# Side-chain changes in a nanobody against a cyanovirin-N domain protein

A surface that mixes nonpolar side chains, charges and exposed backbone poses a chemical problem: a binder must displace water while replacing the hydrogen bonds that water supplied. The target here was a cyanovirin-N domain-containing protein from Agaricomycetes, possibly just one domain of it. All structures and binding verdicts were computed, and none was checked by experiment.

Target: MKFFTASLLSLSAVVLSVMGSTIPPATWTRIEDVSSEVNGNITALEKRGGPEYVTCYNSGTKIDRAPSVTCIDNFCASVFGTRLAPGQTVALRYYWGSFTILLSAQAINGCSWSIDKNCNRLLRKPLDECNTRGENGKQGGYVTDLCGQWRYDPGSNGSDE

Starting nanobody: QVQLVESGGGSVQAGGSLRLSCAASGYISLIKTMGWFRQAPGKEREGVAALRVVSGRTYYADSVKGRFTVSLDNAKNTVYLQMNSLKPEDTALYYCAASSSFLLDRFDPDGYDYWGQGTQVTVSA

Backbone model:
Amino acid sequence: MKFFTASLLSLSAVVLSVMGSTIPPATWTRIEDVSSEVNGNITALEKRGGPEYVTCYNSGTKIDRAPSVTCIDNFCASVFGTRLAPGQTVALRYYWGSFTILLSAQAINGCSWSIDKNCNRLLRKPLDECNTRGENGKQGGYVTDLCGQWRYDPGSNGSDE
Amino acid sequence: QVQLVESGGGSVQAGGSLRLSCAASGYISLIKTMGWFRQAPGKEREGVAALRVVSGRTYYADSVKGRFTVSLDNAKNTVYLQMNSLKPEDTALYYCAASSSFLLDRFDPDGYDYWGQGTQVTVSA
């Protein structure tokens, strides 16, 4: 068995020539870890719950739903069980050819908690509750509950918008 | 369910280099963070280097930054610690460690679930 990495990179996308190929990559090509570098004290883990408020972005990069689902699945598998101290953020930026997808989970309001099985559901809320004029054209957003903020943010060539 | 086996330790003169290897086996698909720790006689165990497996992002203690490099060869299930410009104060028992957590606090030994037996590094003046 191998370490769980961005192992889909070993399934190399077709190398595209600058001279006229338009074939989009089948998966991300690189993952950048942009998580907090600040140490924190885990005290008592907070019970998560309460209302979930979705905030949608109104501008920025628009991308298809399918690459977003693929990255959300990888993100949640990669960060499951991570303990977050107050203010800490786990964040991965996926590079997918001409666009990026930033995914993050942050502890807010002085809470500590662990990323659990709700990761996928929470990140899909801004994916599916924002930009609802069709399946695609996703610009992202974030969902906020008492102790957490979960962000889905498409970008272009290093822009997180 | 994860086993870690270090190798590559030994004696070297100051200014020399060594490469430590940590071969991982068992249910390693759950491992999200790899770390190298060291313990000199009479001192506490300290973090030296860490690597988050998903991205390959690396971290180093200030005392080794620029001299040591951690890397992962996923084809061989092996983590390396390349140690250059070695100093007598690098003399220690070096441990490979692994965590099933992403670990934002990557040099806290309590966050690591699996440990190797250690390999001795001795640097002569």
């Amino acid at each position: 068995m191998k370490f769980f990495t961005a192992s889909l990179l070993s399934l190399s996308a077709v190398v595209l020539s600058v001279m006229g190929s338009t074939i989009p990559p089948a998966t991300w090509t690189r993952i950048e870890d942009v998580s907090s570098e600040v140490n924190g004290n885990i005290t008592a883990l907070e019970k998560r719950g309460g209302p979930e408020y979705v905030t949608c972005y109104n501008s920025g990069t628009k991308i298809d739903r399918a690459p977003s689902v693929t990255c959300i699945d990888n993100f949640c598998a990669s960060v499951f069980g991570t303990r977050l101290a107050p203010g800490q953020t786990v964040a991965l930026r996926y590079y997918w050819g001409s666009f990026t997808i930033l995914l993050s989970a942050q502890a807010i309001n002085g809470c500590s908690w662990s990323i659990d099985k709700n990761c996928n559901r929470l990140l899909r809320k801004p994916l599916d509750e924002c930009n609802t004029r069709g399946e695609n054209g996703k610009q992202g957003g974030y969902v906020t509950d008492l102790c957490g903020q979960w962000r889905y943010d498409p970008g272009s060539n290093g822009s997180d918008e | 369910q994860v086993q870690l086996v270090e190798s590559g330790g030994g004696s070297v003169q100051a200014g020399g280099s060594l490469r430590l290897s940590c071969a991982a086996s068992g249910y390693i698909s759950l491992i999200k963070t790899m770390g190298w720790f060291r313990q000199a006689p009479g001192k506490e165990r300290e973090g030296v280097a860490a690597l988050r497996v998903v991205s390959g992002r690396t971290y180093y203690a200030d005392s080794v930054k620029g001299r040591f490099t951690v890397s992962l060869d996923n084809a061989k299930n092996t983590v390396y610690l390349q140690m250059n410009s070695l100093k007598p104060e690098d003399t220690a028992l070096y441990y490979c460690a692994a965590s099933s957590s992403f670990l934002l606090d990557r040099f806290d030994p309590d966050g690591y679930d699996y440990w190797g037996q250690g390999t001795q590094v001795t640097v002569s003046a």

Numbering ran sequentially along each chain, without an antibody scheme. Each candidate was made from, and compared with, the best design so far, called the reference.

## Y59K+D105I

The binder's Y59 (CDR2) grazed target D33, and its D105 (CDR3) lay against target N39. By the model, this candidate was far less likely to bind. It had no reliable pose, so contacts could not show which change was responsible.

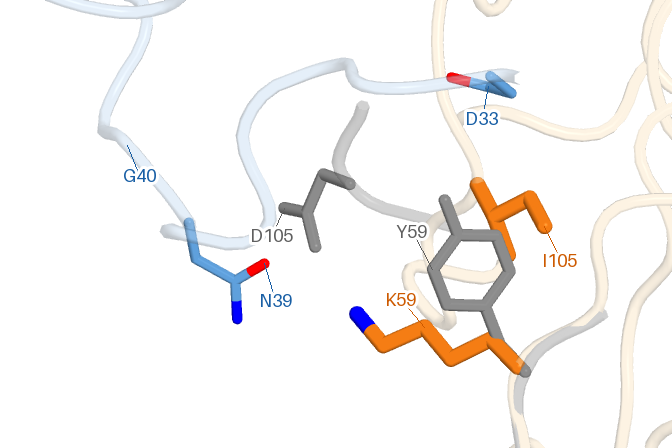
Y59K+D105I laid onto the earlier pose near target D33, N39 and G40, with old side chains gray, new ones orange and target residues blue. These views use one predicted model apiece and draw its polar contacts as dashes; some don't hold up in repeat predictions, and the text doesn't count them.

## G26F+R106Q

Binder G26 (CDR1) brushed target M1, while R106 (CDR3) hydrogen-bonded to the backbone of target E37. The pair made binding more likely in the model and became the reference. Neither new residue held a steady contact, but the pose shifted, and binder K32, S55 and F102 gained hydrogen bonds to target A77, D33 and T82, respectively. Any benefit was probably indirect.

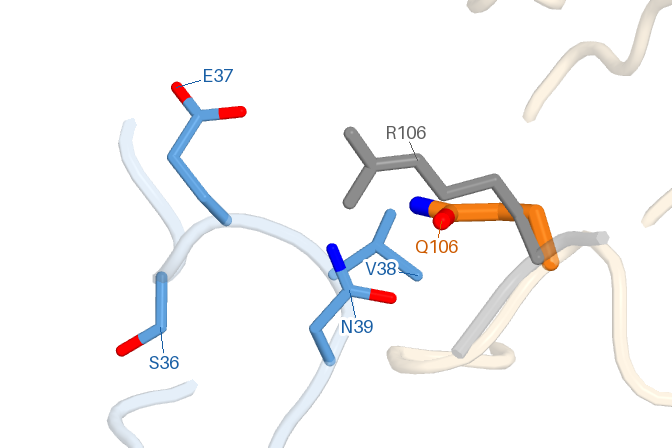
R106Q beside target residues S36 to N39.

## S101E+D105N

In CDR3, S101 barely reached target G81, and D105 now had no steady partner. The model rated this candidate more likely to bind, and both changes were carried forward. E101 lay against target T82 and engaged R83 through a salt bridge and a backbone hydrogen bond. N105 hydrogen-bonded to target Q88 and the G40 backbone, plausibly because an amide can donate where a carboxylate cannot. Either change could have supplied the gain.

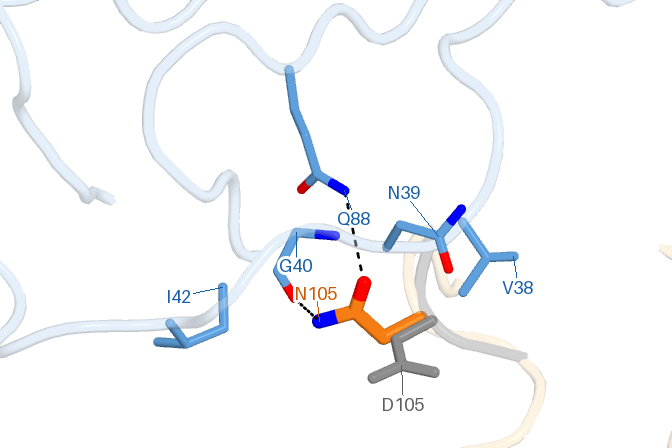
D105N with target N39, G40, I42 and Q88.

## Y59F+L104V

Binder Y59 skimmed target S36 and E37, while L104 (CDR3) nestled against target T82, L84, Q88 and V90. Binding became far less likely, by the model. F59 just touched target E37, and V104 had left its patch, only grazing target V38. Valine may have been too short, though the lost tyrosine hydroxyl could also have mattered.

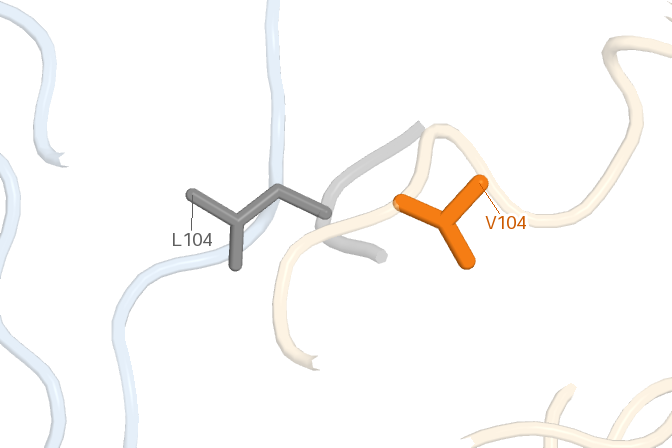
L104V, with the old binder laid onto the new pose.

## L104K

This change altered only the binder leucine resting on target T82, L84, Q88 and V90. The model judged the candidate far less likely to bind and found no dependable pose. Burying a charge against this partly nonpolar patch was probably costly, and both replacements so far suggested a need for leucine's nonpolar bulk.

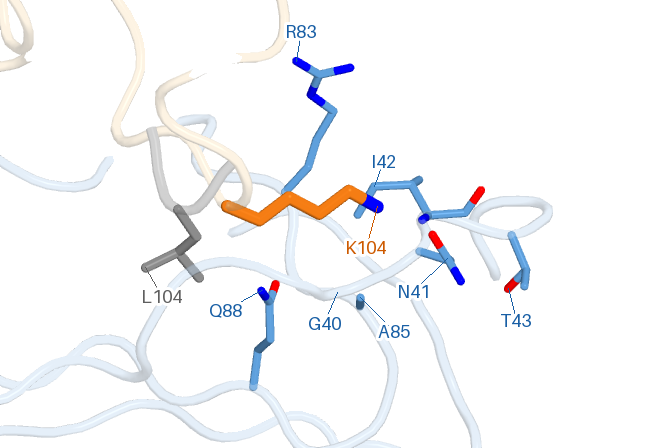
L104K laid onto the earlier pose near target I42, R83, A85 and Q88.

## Q106R

Binder Q106 had no lasting target contact. With arginine restored, the candidate was more likely to bind, by the model, and became the reference. R106 leaned on target E37 and hydrogen-bonded to its backbone, although binder R57 lost its bonds to the target D33 carboxylate and S35 backbone. A long, positive donor apparently suited this acidic stretch, hinting that the earlier gain had come despite R106Q.

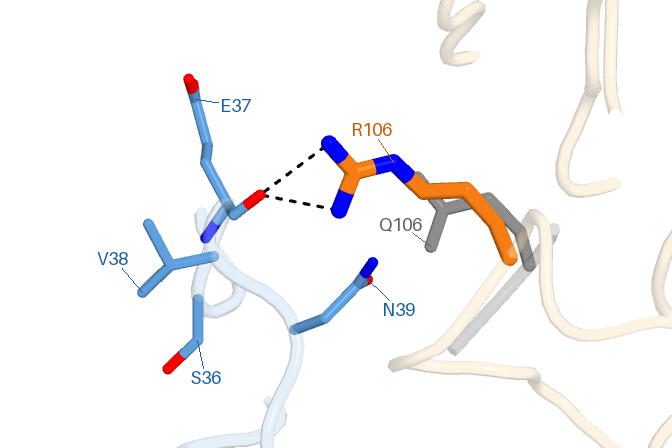
Q106R beside target residues S36 to N39.

## F102Q+L104A

Binder F102 (CDR3) covered target D33, V79, V90 and L92, with its backbone hydrogen-bonded to T82. L104 filled the neighboring patch. The modelled likelihood of binding fell sharply, and no trustworthy pose emerged. Losing so much nonpolar surface was the probable cause, but F102's share could not be separated.

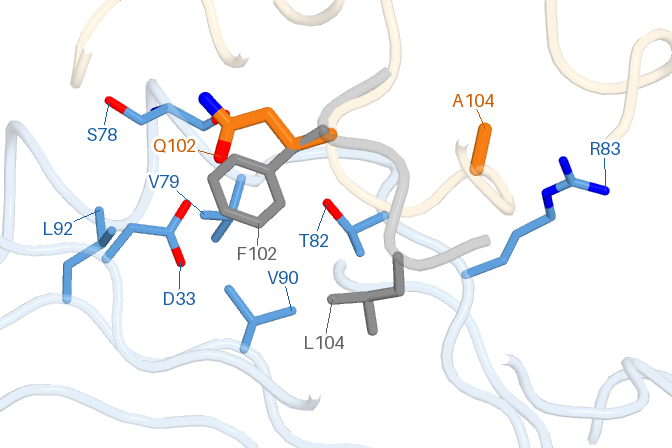
F102Q+L104A laid onto the earlier pose near target V79, T82, V90 and L92.

## R52N

Binder R52 (CDR2) formed a salt bridge with target D33. The candidate was about as likely to bind, by the model, so the reference stayed. N52 scarcely touched D33 and binder S55 lost its bond there, but binder R106 took up a salt bridge and Y59 a hydrogen bond to that aspartate. These substitute partners may have compensated.

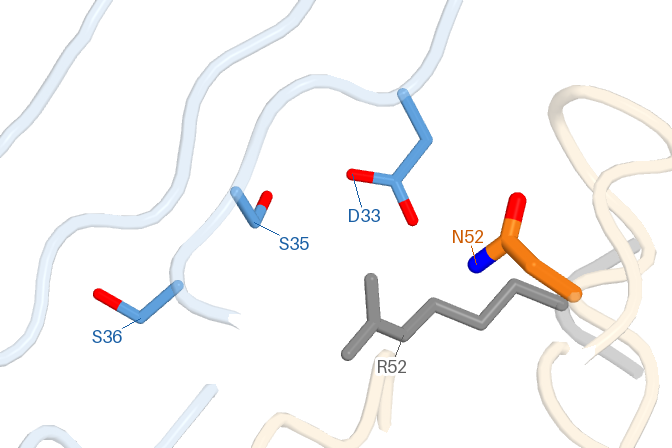
R52N with target D33, S35 and S36.

## K32Y+R52L

Binder K32 (CDR1) lay on target S78 and hydrogen-bonded to the backbones of A77 and F80, while R52 paired with target D33. This candidate came out far less likely to bind in the model, with no credible pose. Tyrosine probably could not replace lysine's bonds at the end of the target helix. However, leucine, unlike the tolerated asparagine, also put a nonpolar group beside D33.

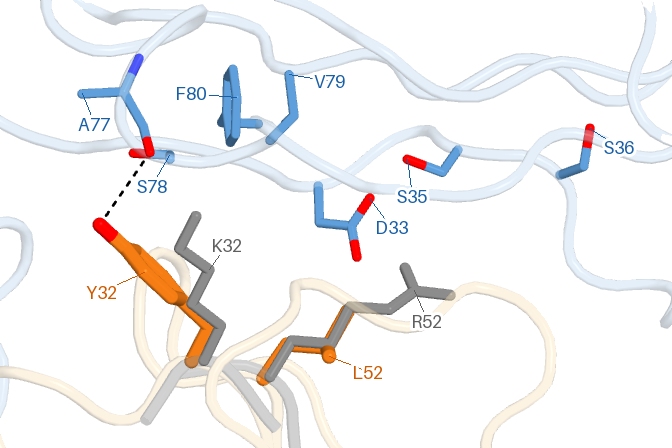
K32Y+R52L near target D33 and A77 to F80.

## R57Y+N105T

Binder R57 (CDR2) lay along target D33, bonded to its backbone and formed a salt bridge with E37. N105 touched target N39 and hydrogen-bonded to G40 and Q88. The model made binding much less likely. Y57 still met D33 but offered E37 only a hydrogen bond, and T105 kept N39 and G40 but missed Q88. Binder E101 and R106 also lost bonds to the target backbone. Lost charge, shorter reach or both may have been responsible.

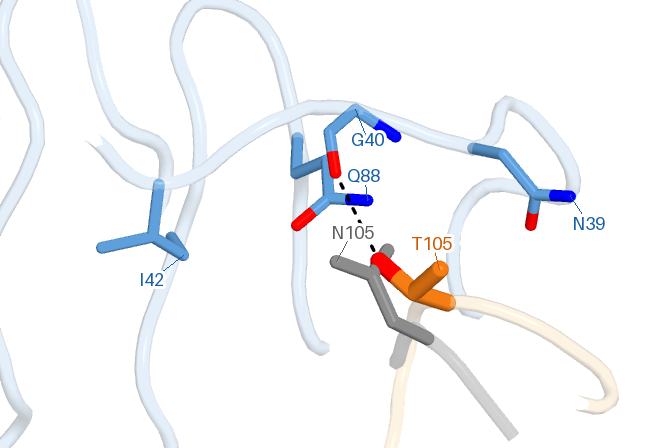
N105T with target N39, G40, I42 and Q88.

## S55T+R57Q

Binder S55 (CDR2) touched and hydrogen-bonded to target D33, near R57's salt bridge with target E37. By the model, the candidate was less likely to bind. In a shifted pose, T55 lay against target I31, E32 and D33 without that hydrogen bond. Q57 kept the D33 backbone bond but lost E37. As with tyrosine, the missing positive charge may have contributed.

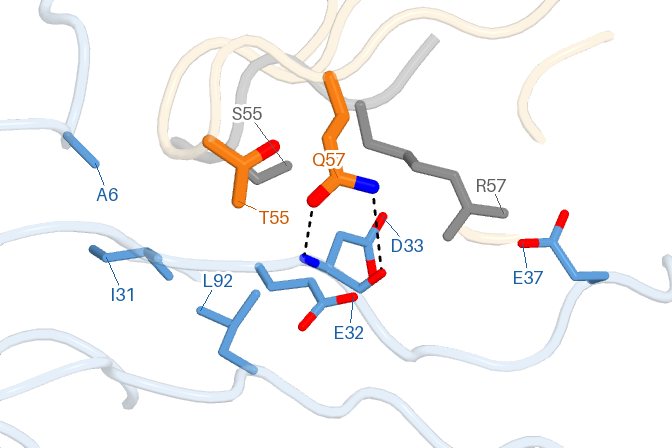
S55T+R57Q with target I31, E32, D33 and E37.

## S55N+L103R

Binder S55 bonded to target D33, while L103 (CDR3) lightly touched target R83. The predicted chance of binding dropped steeply. N55 turned to target I31 and its backbone, and R103 placed a positive charge close to R83. Repulsion and the lost serine bond were both plausible causes.

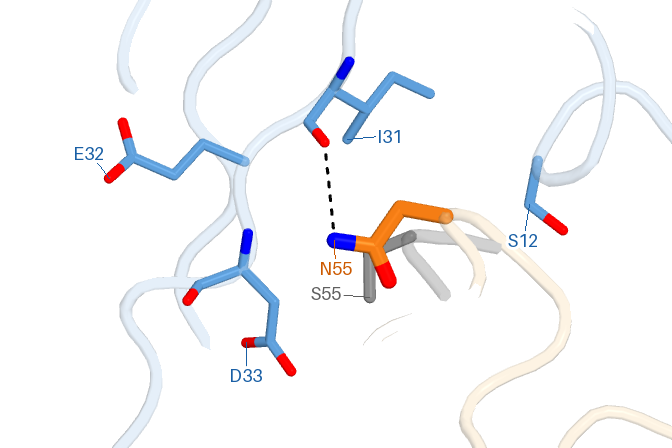
S55N with target S12, I31, E32 and D33.

## V54T+E101W

Binder V54 (CDR2) rested on target S78 and L92, and E101 held target T82 and R83. The resulting candidate was far less likely to bind, according to the model. The more polar T54 only brushed its neighbors, while W101 settled on target F80 and G81, giving up the salt bridge. New aromatic packing apparently could not offset the combined losses.

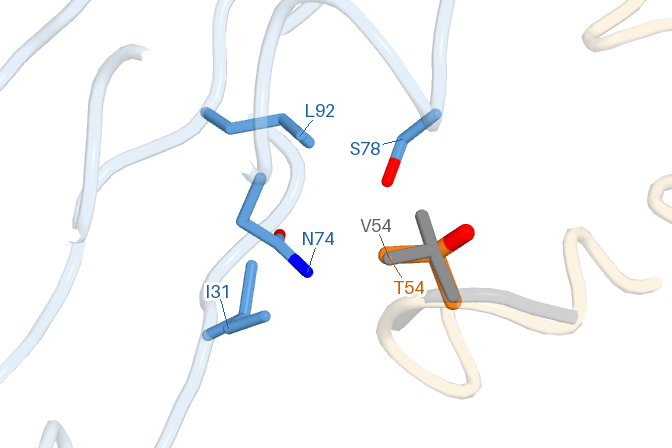
V54T with target I31, N74, S78 and L92.

## V53I

Binder V53 (CDR2) made no steady target contact. The modelled likelihood of binding was essentially unchanged, and the reference stood. I53 also found no partner, so its extra carbon probably had little to act on.

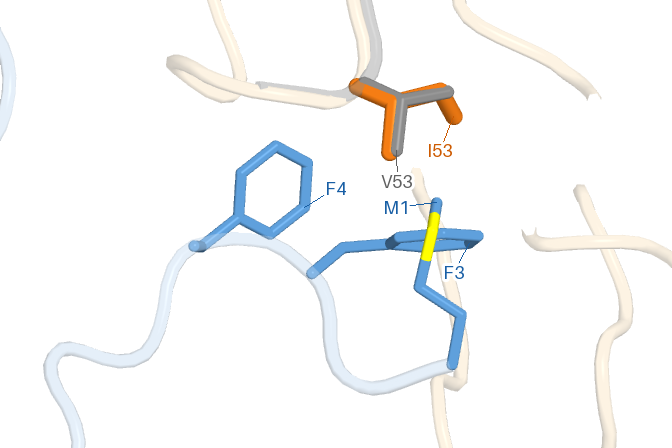
V53I with target M1, F3 and F4.

## Y27E

Binder Y27 (CDR1) had no persistent contact with the target. The model found the candidate neither more nor less likely to bind, and the change was not kept. E27 likewise stayed clear, which presumably made the new charge harmless.

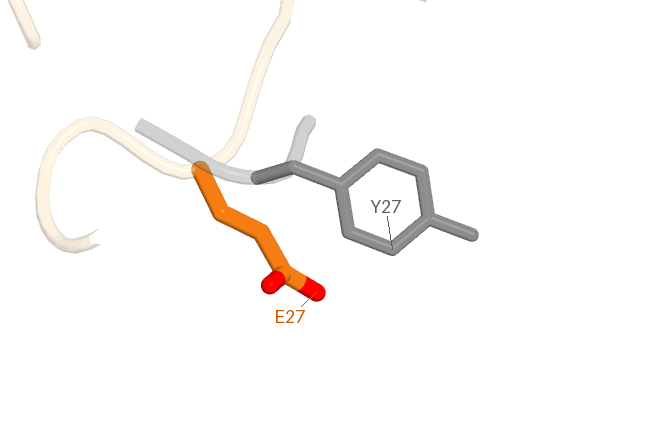
Close-up of Y27E.

## The resulting design and the target's preferences

The best design came from the Q106R candidate and differed from the start by G26F+S101E+D105N. By the model, it was far more likely to bind than the start, with a confidently predicted interface.

Final nanobody: QVQLVESGGGSVQAGGSLRLSCAASFYISLIKTMGWFRQAPGKEREGVAALRVVSGRTYYADSVKGRFTVSLDNAKNTVYLQMNSLKPEDTALYYCAASSEFLLNRFDPDGYDYWGQGTQVTVSA

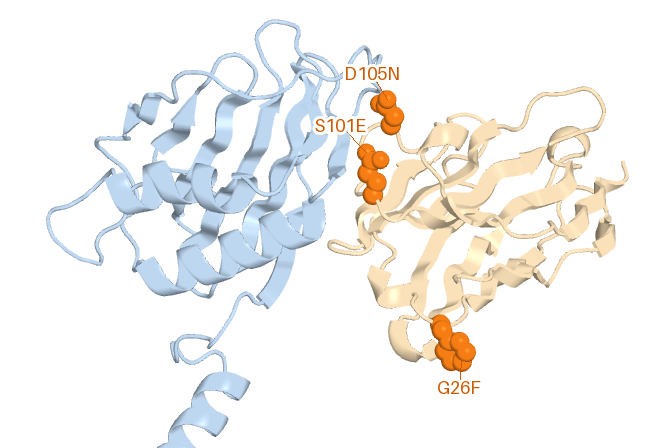
The whole final complex, with the target pale blue, the binder pale orange and side chains that differ from the start as orange spheres.

The predictions favored a nonpolar core, with binder F102 and V54 around target L92 and binder L104 against target L84 and V90. Around it, they favored matched charges: binder R57 and R106 at target E37, and binder E101 at target R83. Hydrogen-bond donors completed the rim, with binder K32 at the target helix end, a small S55 at target D33, and the N105 amide at target G40 and Q88. Binder positions 27, 52 and 53 each tolerated a substitution.

Only L104 and R106 were shown to matter by single changes, so the other preferences were less certain. The predictions argued against shrinking the core or making it polar, removing the charges facing target E37 and R83, and placing a positive side chain beside R83.